The target is a bacterial CENP-V/GFA domain-containing protein.

Target sequence: MPYTGSCHCSAVTFTVAADAPTEAMSCNCSHCRRKGFLLTFVPADQFTLDSGADKLTDYQFYKHKITHQFCTVCGCQAFAQGKGPDGSTMQAINLRCVPSVDLDALSIKKVDGASF

Starting minibinder sequence: GGGDDYASPEDLEILKEVVKAVLSDKTPSPKYSKKEVRVSKKLVEKIIEAISDESKVIRRVISHALRKLRGKVLEASTIYFKLMMMFMIWQHD

Co-folded model of the target and the binder:
Amino acid sequence: MPYTGSCHCSAVTFTVAADAPTEAMSCNCSHCRRKGFLLTFVPADQFTLDSGADKLTDYQFYKHKITHQFCTVCGCQAFAQGKGPDGSTMQAINLRCVPSVDLDALSIKKVDGASF
Amino acid sequence: GGGDDYASPEDLEILKEVVKAVLSDKTPSPKYSKKEVRVSKKLVEKIIEAISDESKVIRRVISHALRKLRGKVLEASTIYFKLMMMFMIWQHD
């Protein structure tokens, strides 16, 4: 039921207490289009950072609302953080970092993030 | 007529489920996720009425996002992702 993921070098690892999704978001904003993210959203209470807190660095650009977190060793961004509808913390998971997900089987939903 | 002044019961049920999923930080039920929704003016009005007891931020973000989608036919999952992104970017003033 839970799924796990990591950056490429495995210094940063995490677990999501939910079933692996069958759908993902592809956003066309300047950052997402360069990185090729395939995203799903989970509430913070389903997300656990298992290792590598000291190997993360933050990147913000648009109004400083979303915190992109990537591994300082290999450069891979496994997740990003923002606020959900109640103001609670929400995680955006990069499904490319989740080995149990068959990326070719995902239903990709394109979102026009550049027009926000 | 049909078009903009009509909201089918099925479209209303699906869009309510999408909004419920967004507000509870869950994904929509798989049986709805690929169903298409015609985002008519009437449908948007019915959703805005249905969330009238939610917070000011929630009402503002949902109504703004749905009005930008008006006139489109979209899969429920696409609407879900659009709403989630809107909350992450826009609700902060």
């Amino acid at each position: 039921m839970p799924y796990t993921g990591s950056c490429h070098c495995s210094a940063v690892t995490f677990t999501v207490a939910a079933d692996a999704p069958t759908e993902a978001m592809s956003c066309n904003c300047s950052h997402c289009r360069r990185k090729g993210f395939l995203l799903t959203f989970v509430p913070a209470d389903q997300f656990t950072l298992d290792s590598g807190a000291d190997k993360l660095t933050d990147y913000q650009f648009y109004k400083h609302k979303i915190t992109h977190q990537f591994c300082t060793v290999c450069g891979c961004q496994a997740f990003a953080q923002g606020k959900g509808p109640d103001g609670s913390t929400m995680q955006a998971i990069n499904l490319r970092c989740v080995p149990s997900v068959d990326l070719d089987a995902l239903s990709i939903k394109k979102v026009d993030g550049a027009s926000f | 007529g049909g078009g903009d002044d009509y909201a089918s019961p099925e479209d209303l049920e699906i869009l309510k489920e999408v909004v419920k999923a967004v507000l509870s930080d869950k994904t929509p039920s798989p049986k709805y996720s690929k169903k298409e929704v015609r985002v008519s003016k009437k449908l948007v009005e019915k959703i805005i009425e249905a969330i009238s007891d939610e917070s000011k931020v929630i009402r503002r973000v949902i109504s703004h996002a749905l009005r930008k989608l008006r006139g489109k036919v979209l899969e429920a999952s696409t609407i879900y992702f659009k709403l989630m992104m809107m909350f992450m970017i826009w609700q902060h003033d």

Everything said here about structures and binding comes from computed predictions, not from measurements.

## Design 1: K82Y

With K82Y, in helix 4, the binder is predicted to bind more tightly than the starting design. The start cannot be placed reliably on the target, so there are no old contacts to compare. The new Tyr82 rests against target Val111 and Phe116, and an aromatic ring probably suits these hydrophobic side chains better than a charged lysine does. This design becomes the current lead.

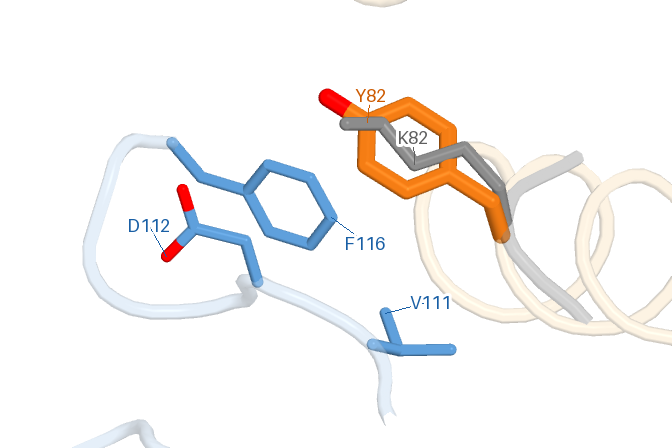
K82Y with target Val111, Asp112 and Phe116, showing the old side chain in gray, the new one in orange and target residues in blue. In every panel, a dashed line is a polar contact in that particular model; the text counts only contacts that most of the models share.

## Design 2: T78L

T78L, a turn earlier in helix 4, is predicted to bind far more weakly than the current lead. Thr78 only grazes target strand residues Lys109, Lys110 and Val111, and with leucine the model finds no dependable binding arrangement. The larger side chain may not fit beside that strand, though such light contacts cannot establish the cause. Thr78 stays.

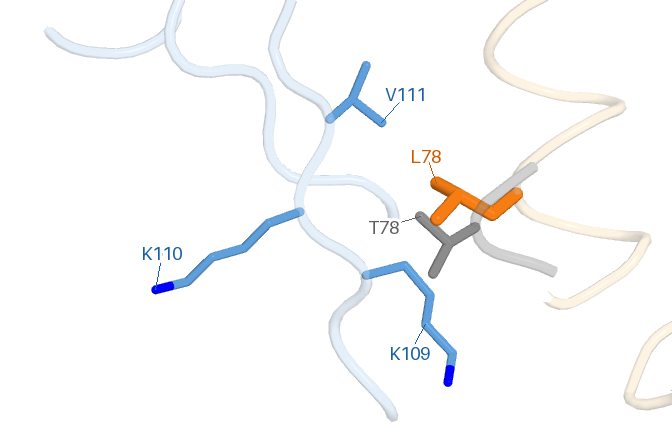
T78L beside target Lys109, Lys110 and Val111.

## Design 3: W90Y/Q91G

W90Y/Q91G changes the end of helix 4 and the following loop, and the design is predicted to bind more tightly. Trp90 brushes target Lys65, whereas Tyr90 brushes target Phe116. Gln91 packs against Lys65, while Gly91 has no consistent partner, and binder Tyr82 also loses target Val111.

These contacts do not explain the gain. A smaller ring or a more flexible tail might help the binder settle, but neither edit is tested alone. Both are carried forward.

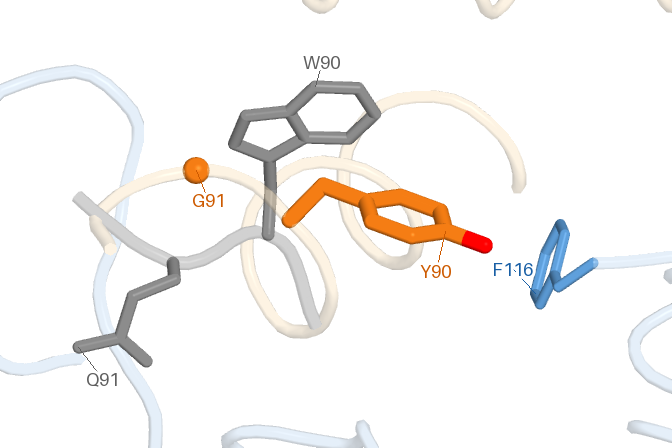
W90Y/Q91G with target Phe116, the old binder overlaid on the new pose.

## Design 4: A65V

Adding A65V in helix 3 gives a design predicted to bind more tightly than the current lead. Ala65 makes no lasting contact, but Val65 reaches target Phe116. Binder His64 now meets that ring too, and Tyr82 regains target Val111.

The extra methyl groups plausibly improve the hydrophobic cover around Phe116. That seems to outweigh the costs: binder Met85 leaves target Phe41 and Phe116, binder Ser33 loses its hydrogen bond to target Glu23, and binder Glu75 approaches that same acid. Val65 is kept.

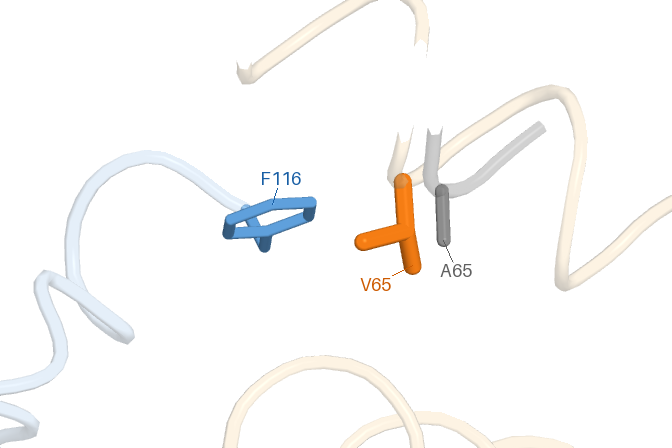
A65V next to target Phe116.

## Design 5: I89Q

I89Q, in helix 4, leaves predicted binding about the same. Both isoleucine and glutamine lie against Tyr62 in a target loop, suggesting that this contact does not need a fully hydrophobic side chain. Elsewhere, binder Glu75 moves away from target Glu23, and binder His92 stops packing against target Pro85. The current lead retains Ile89.

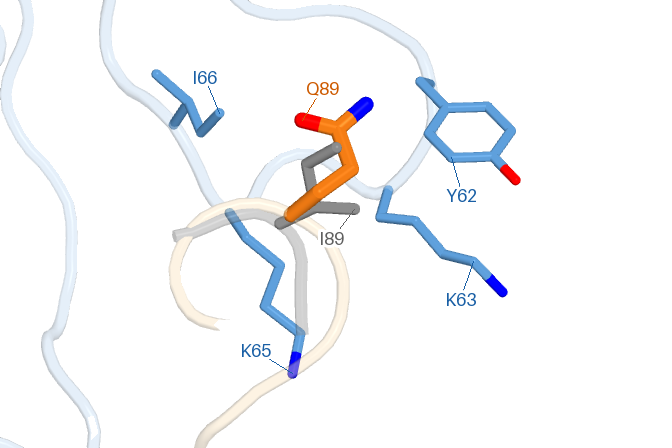
I89Q with target Tyr62, Lys63, Lys65 and Ile66.

## Design 6: H92T

With H92T in the C-terminal loop, the binder is predicted to bind about as tightly as before. His92 lies along target Pro85, Asp86 and Gly87 and hydrogen bonds to the Pro85 backbone. Thr92 instead hydrogen bonds to target Lys65 and leans on target Lys83. The tail appears to trade one set of loop contacts for a comparable one, and the edit is not kept.

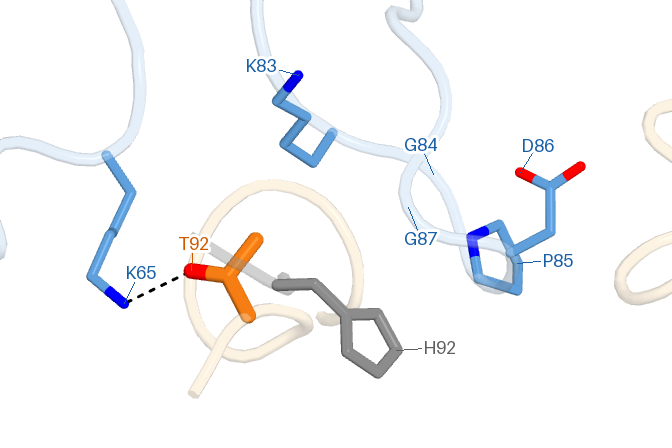
H92T among target Lys65 and residues Lys83 through Gly87.

## Design 7: F81R/Y90E

F81R/Y90E puts two charges into helix 4, and the result is predicted to bind far more weakly. In the current lead, Phe81 sits against target Glu23, Ala24, Met25, Phe41 and Lys109, while Tyr90 now hydrogen bonds to target Tyr62 and touches Lys63.

The variant has no trustworthy pose. Burying arginine against Met25 and Phe41 is probably costly, but the effect cannot be separated from that of losing Tyr90. Both edits are dropped.

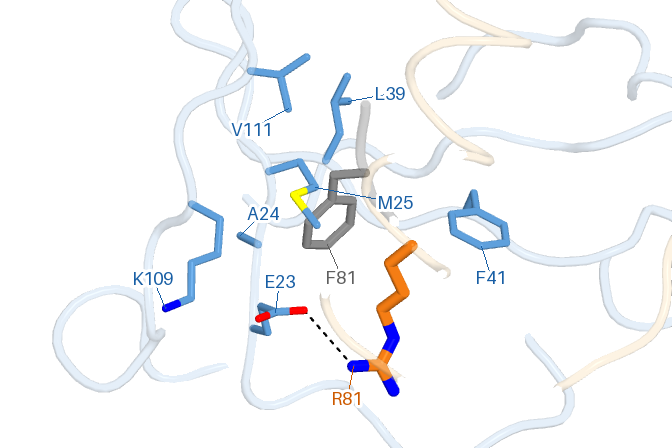
F81R with nearby target residues, including Glu23, Met25, Phe41 and Lys109.

## Design 8: K34S/F81R

K34S/F81R, which pairs the same arginine with a loop edit, is predicted to bind much more weakly than the current lead. Lys34 only skims target Glu23 and Ser107, and Ser34 has no stable contact. Arg81 forms a salt bridge with Glu23 and still touches target Met25, but lacks the phenyl ring's packing against Ala24, Phe41 and Lys109.

The binder also shifts, and its Lys68 loses target Ser115 and Phe116. A salt bridge seems a poor replacement for broad nonpolar packing, although K34S may contribute. Neither edit is retained.

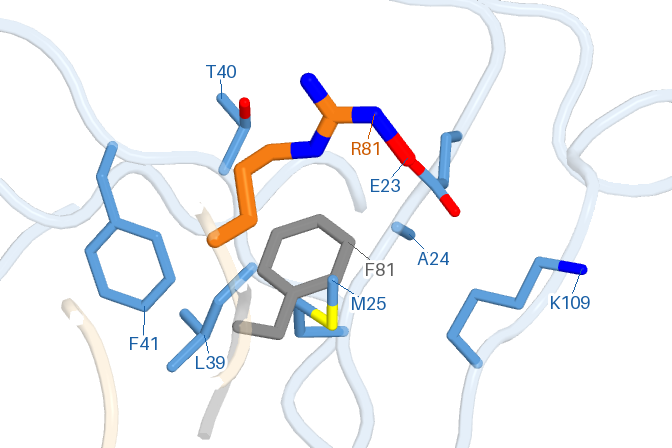
F81R against the target strands carrying Glu23, Met25, Phe41 and Lys109.

## Design 9: L23H/F81H

The L23H/F81H design, with edits in helices 1 and 4, is predicted to bind far more weakly. Leu23 packs against target Pro85, whereas His23 makes only glancing contact with Pro85 and Asp86. His81 keeps target Met25 and Phe41 but loses Glu23, Ala24 and Lys109.

Again the pose moves, pulling binder Lys68 off target Ser115 and Phe116. Histidine may be too polar for either site or for both, and the current lead stands.

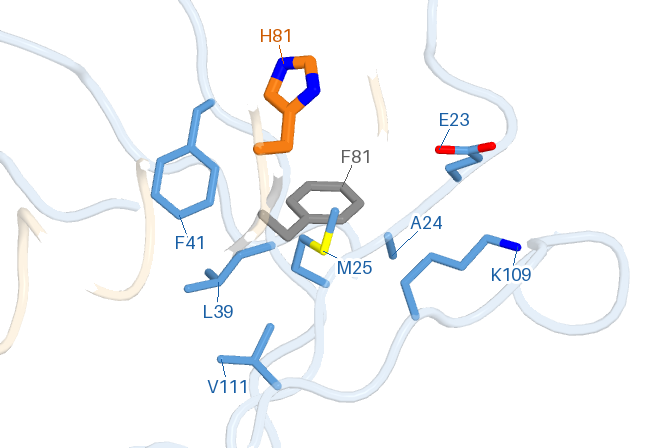
F81H with surrounding target residues, including Ala24, Met25, Phe41 and Lys109.

## Design 10: F81L/M84R

Predicted binding is essentially unchanged by F81L/M84R in helix 4. Leu81 gives up target Glu23 and Ala24 but holds Met25, Phe41 and Lys109. Arg84 lies against target Phe41 and Met90 just as Met84 does, presumably using its aliphatic stem.

An aromatic ring at binder position 81 therefore looks dispensable, at least alongside Arg84, if the replacement is hydrophobic and long enough. The pair is not carried forward.

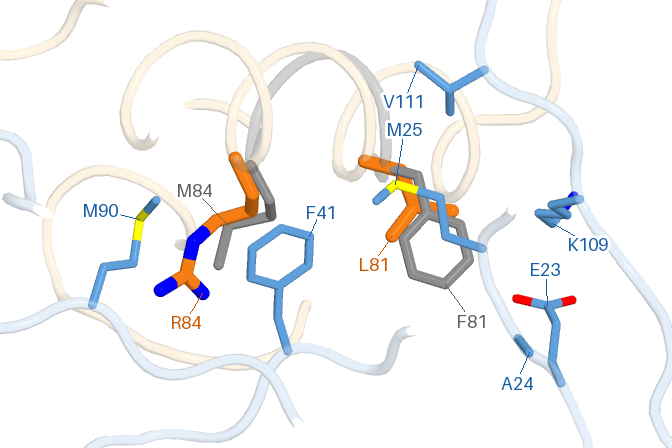
F81L/M84R facing target residues that include Met25, Phe41, Met90 and Lys109.

## Design 11: D93N

D93N, at the binder's C-terminus, is predicted to bind about as well as the current lead. Asp93 forms a salt bridge with target Lys65, while Asn93 finds no regular partner, and binder His92 loses some packing too. An ion pair at a chain end may be too mobile and solvated to add much. Asp93 remains.

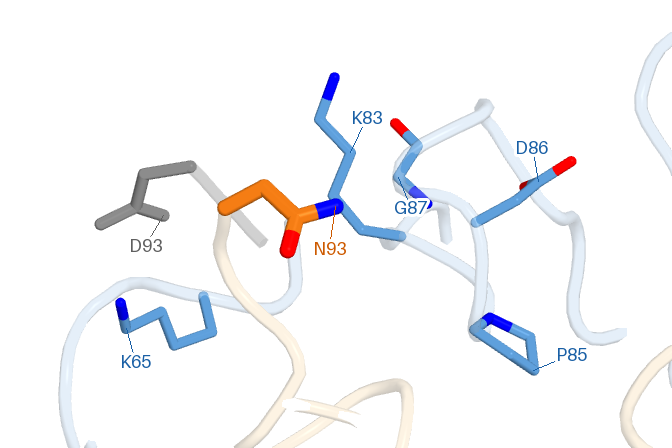
D93N near target Lys65, Lys83, Pro85, Asp86 and Gly87.

## Design 12: D25K

D25K reverses a charge in a binder loop, and the design is predicted to bind more tightly. Asp25 touches target Pro43 but sits close to the similarly negative target Asp86. Lys25 keeps Pro43, forms a salt bridge with Asp86, hydrogen bonds to target Ser88 and packs against Asp86 and Met90.

The likely explanation is that repulsion becomes attraction, while the longer side chain adds packing. Binder Ile89 also picks up target Ile66. This design is now the current lead.

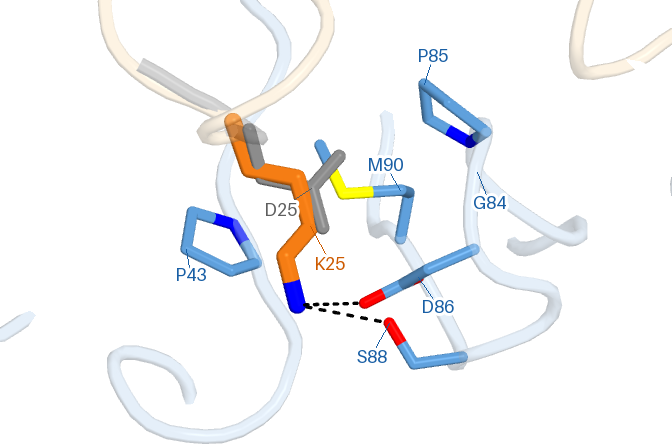
D25K with target Pro43, Gly84, Pro85, Asp86, Ser88 and Met90.

## Design 13: K34R/I89Y

K34R/I89Y, in a loop and helix 4, makes little difference to predicted binding. In the current lead, Lys34 has a salt bridge to target Glu23 and a hydrogen bond to Ser107. Arg34 loses both and stays near the positive target Lys109.

Ile89 contacts target Tyr62, Lys63 and Ile66, while Tyr89 contacts target His64 and Ile66 and makes a backbone hydrogen bond with Lys65. Gains and losses may cancel, and neither edit is adopted.

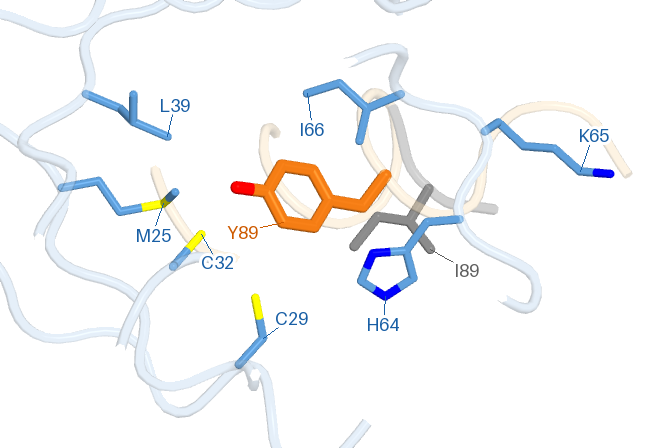
I89Y with neighboring target residues, including His64, Lys65 and Ile66.

## Design 14: F81V

With F81V alone, the binder is predicted to bind more weakly. Val81 still touches target Met25 and Phe41 but no longer reaches Glu23, Ala24 or Lys109, and binder Ile89 loses target Tyr62 and Ile66.

This edit isolates position 81 and suggests that hydrophobicity is not enough. Valine is shorter than phenylalanine or leucine, and its beta branching is less suited to a helix. Phe81 stays.

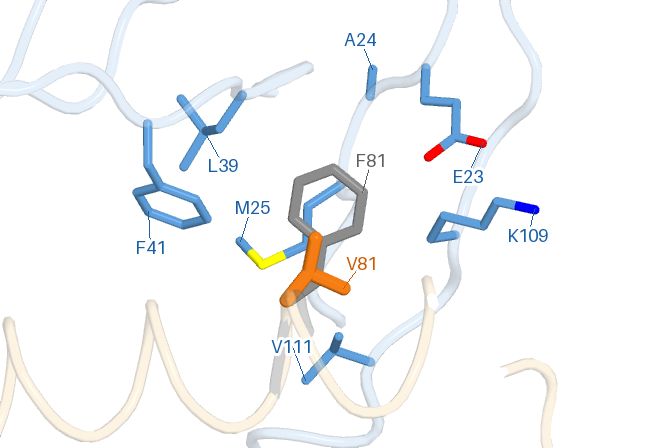
F81V opposite target residues that include Glu23, Ala24, Met25, Phe41 and Lys109.

## Design 15: I58D

I58D, in helix 3, is predicted to bind on a par with the current lead. Asp58 preserves isoleucine's contact with target Pro85 and adds a hydrogen bond to the Asp86 backbone. Meanwhile, binder Leu23 loses Pro85 and binder Lys25 loses its hydrogen bond to target Ser88, which may offset any benefit. Ile58 is retained.

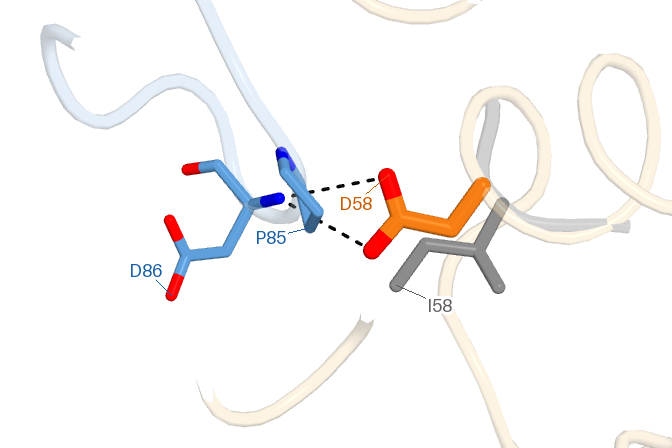
I58D beside target Pro85 and Asp86.

## Design 16: F87H

After F87H in helix 4, predicted binding is much the same. Either ring rests on target Pro85, though binder Met85 loses target Val111 in the variant. This loop contact apparently tolerates a more polar ring. The current lead keeps Phe87.

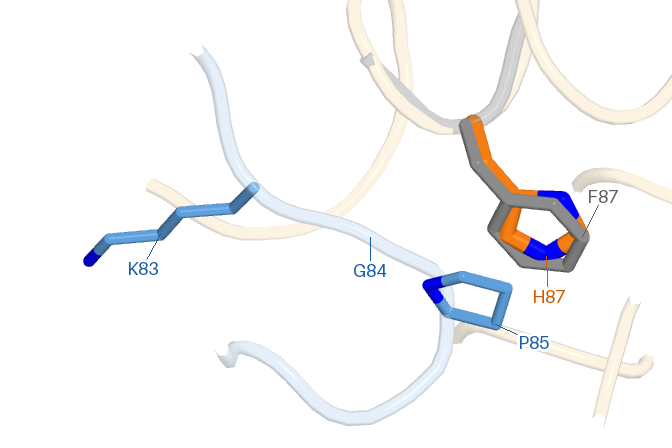
F87H alongside target Lys83, Gly84 and Pro85.

## The resulting binder

The best design overall is design 12, which carries D25K/A65V/K82Y/W90Y/Q91G. It is predicted to bind far more tightly than the start, with a confidently modelled interface.

Final sequence: GGGDDYASPEDLEILKEVVKAVLSKKTPSPKYSKKEVRVSKKLVEKIIEAISDESKVIRRVISHVLRKLRGKVLEASTIYFYLMMMFMIYGHD

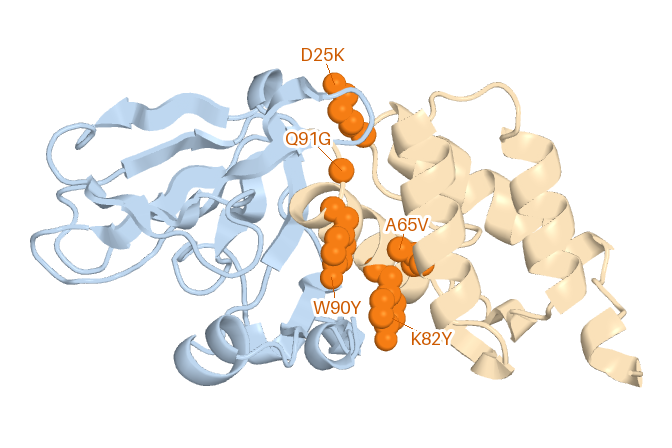
The whole final complex, with the target in pale blue, the binder in pale orange and side chains that differ from the start as orange spheres.

## What the predictions favor

Binder helix 4 carries most of the modelled interface. The predictions favor a large hydrophobic residue at position 81, against target Met25 and Phe41: phenylalanine, or leucine when paired with Arg84. Binder Met84, Met85 and Met88 extend this nonpolar face. Around target Phe116, they favor an aromatic Tyr82 and a compact hydrophobic Val65. Near target Asp86, a positive Lys25 is preferred, and Tyr90 with Gly91 is favored as a pair.

Binder positions 58, 87, 89, 92 and 93 accept the polar replacements tried with little predicted change. The things to avoid are leucine at 78, lysine at 82, aspartate at 25 and a short side chain at 81. Charged or polar residues at 81 also look unfavorable, although they are tested only alongside other edits.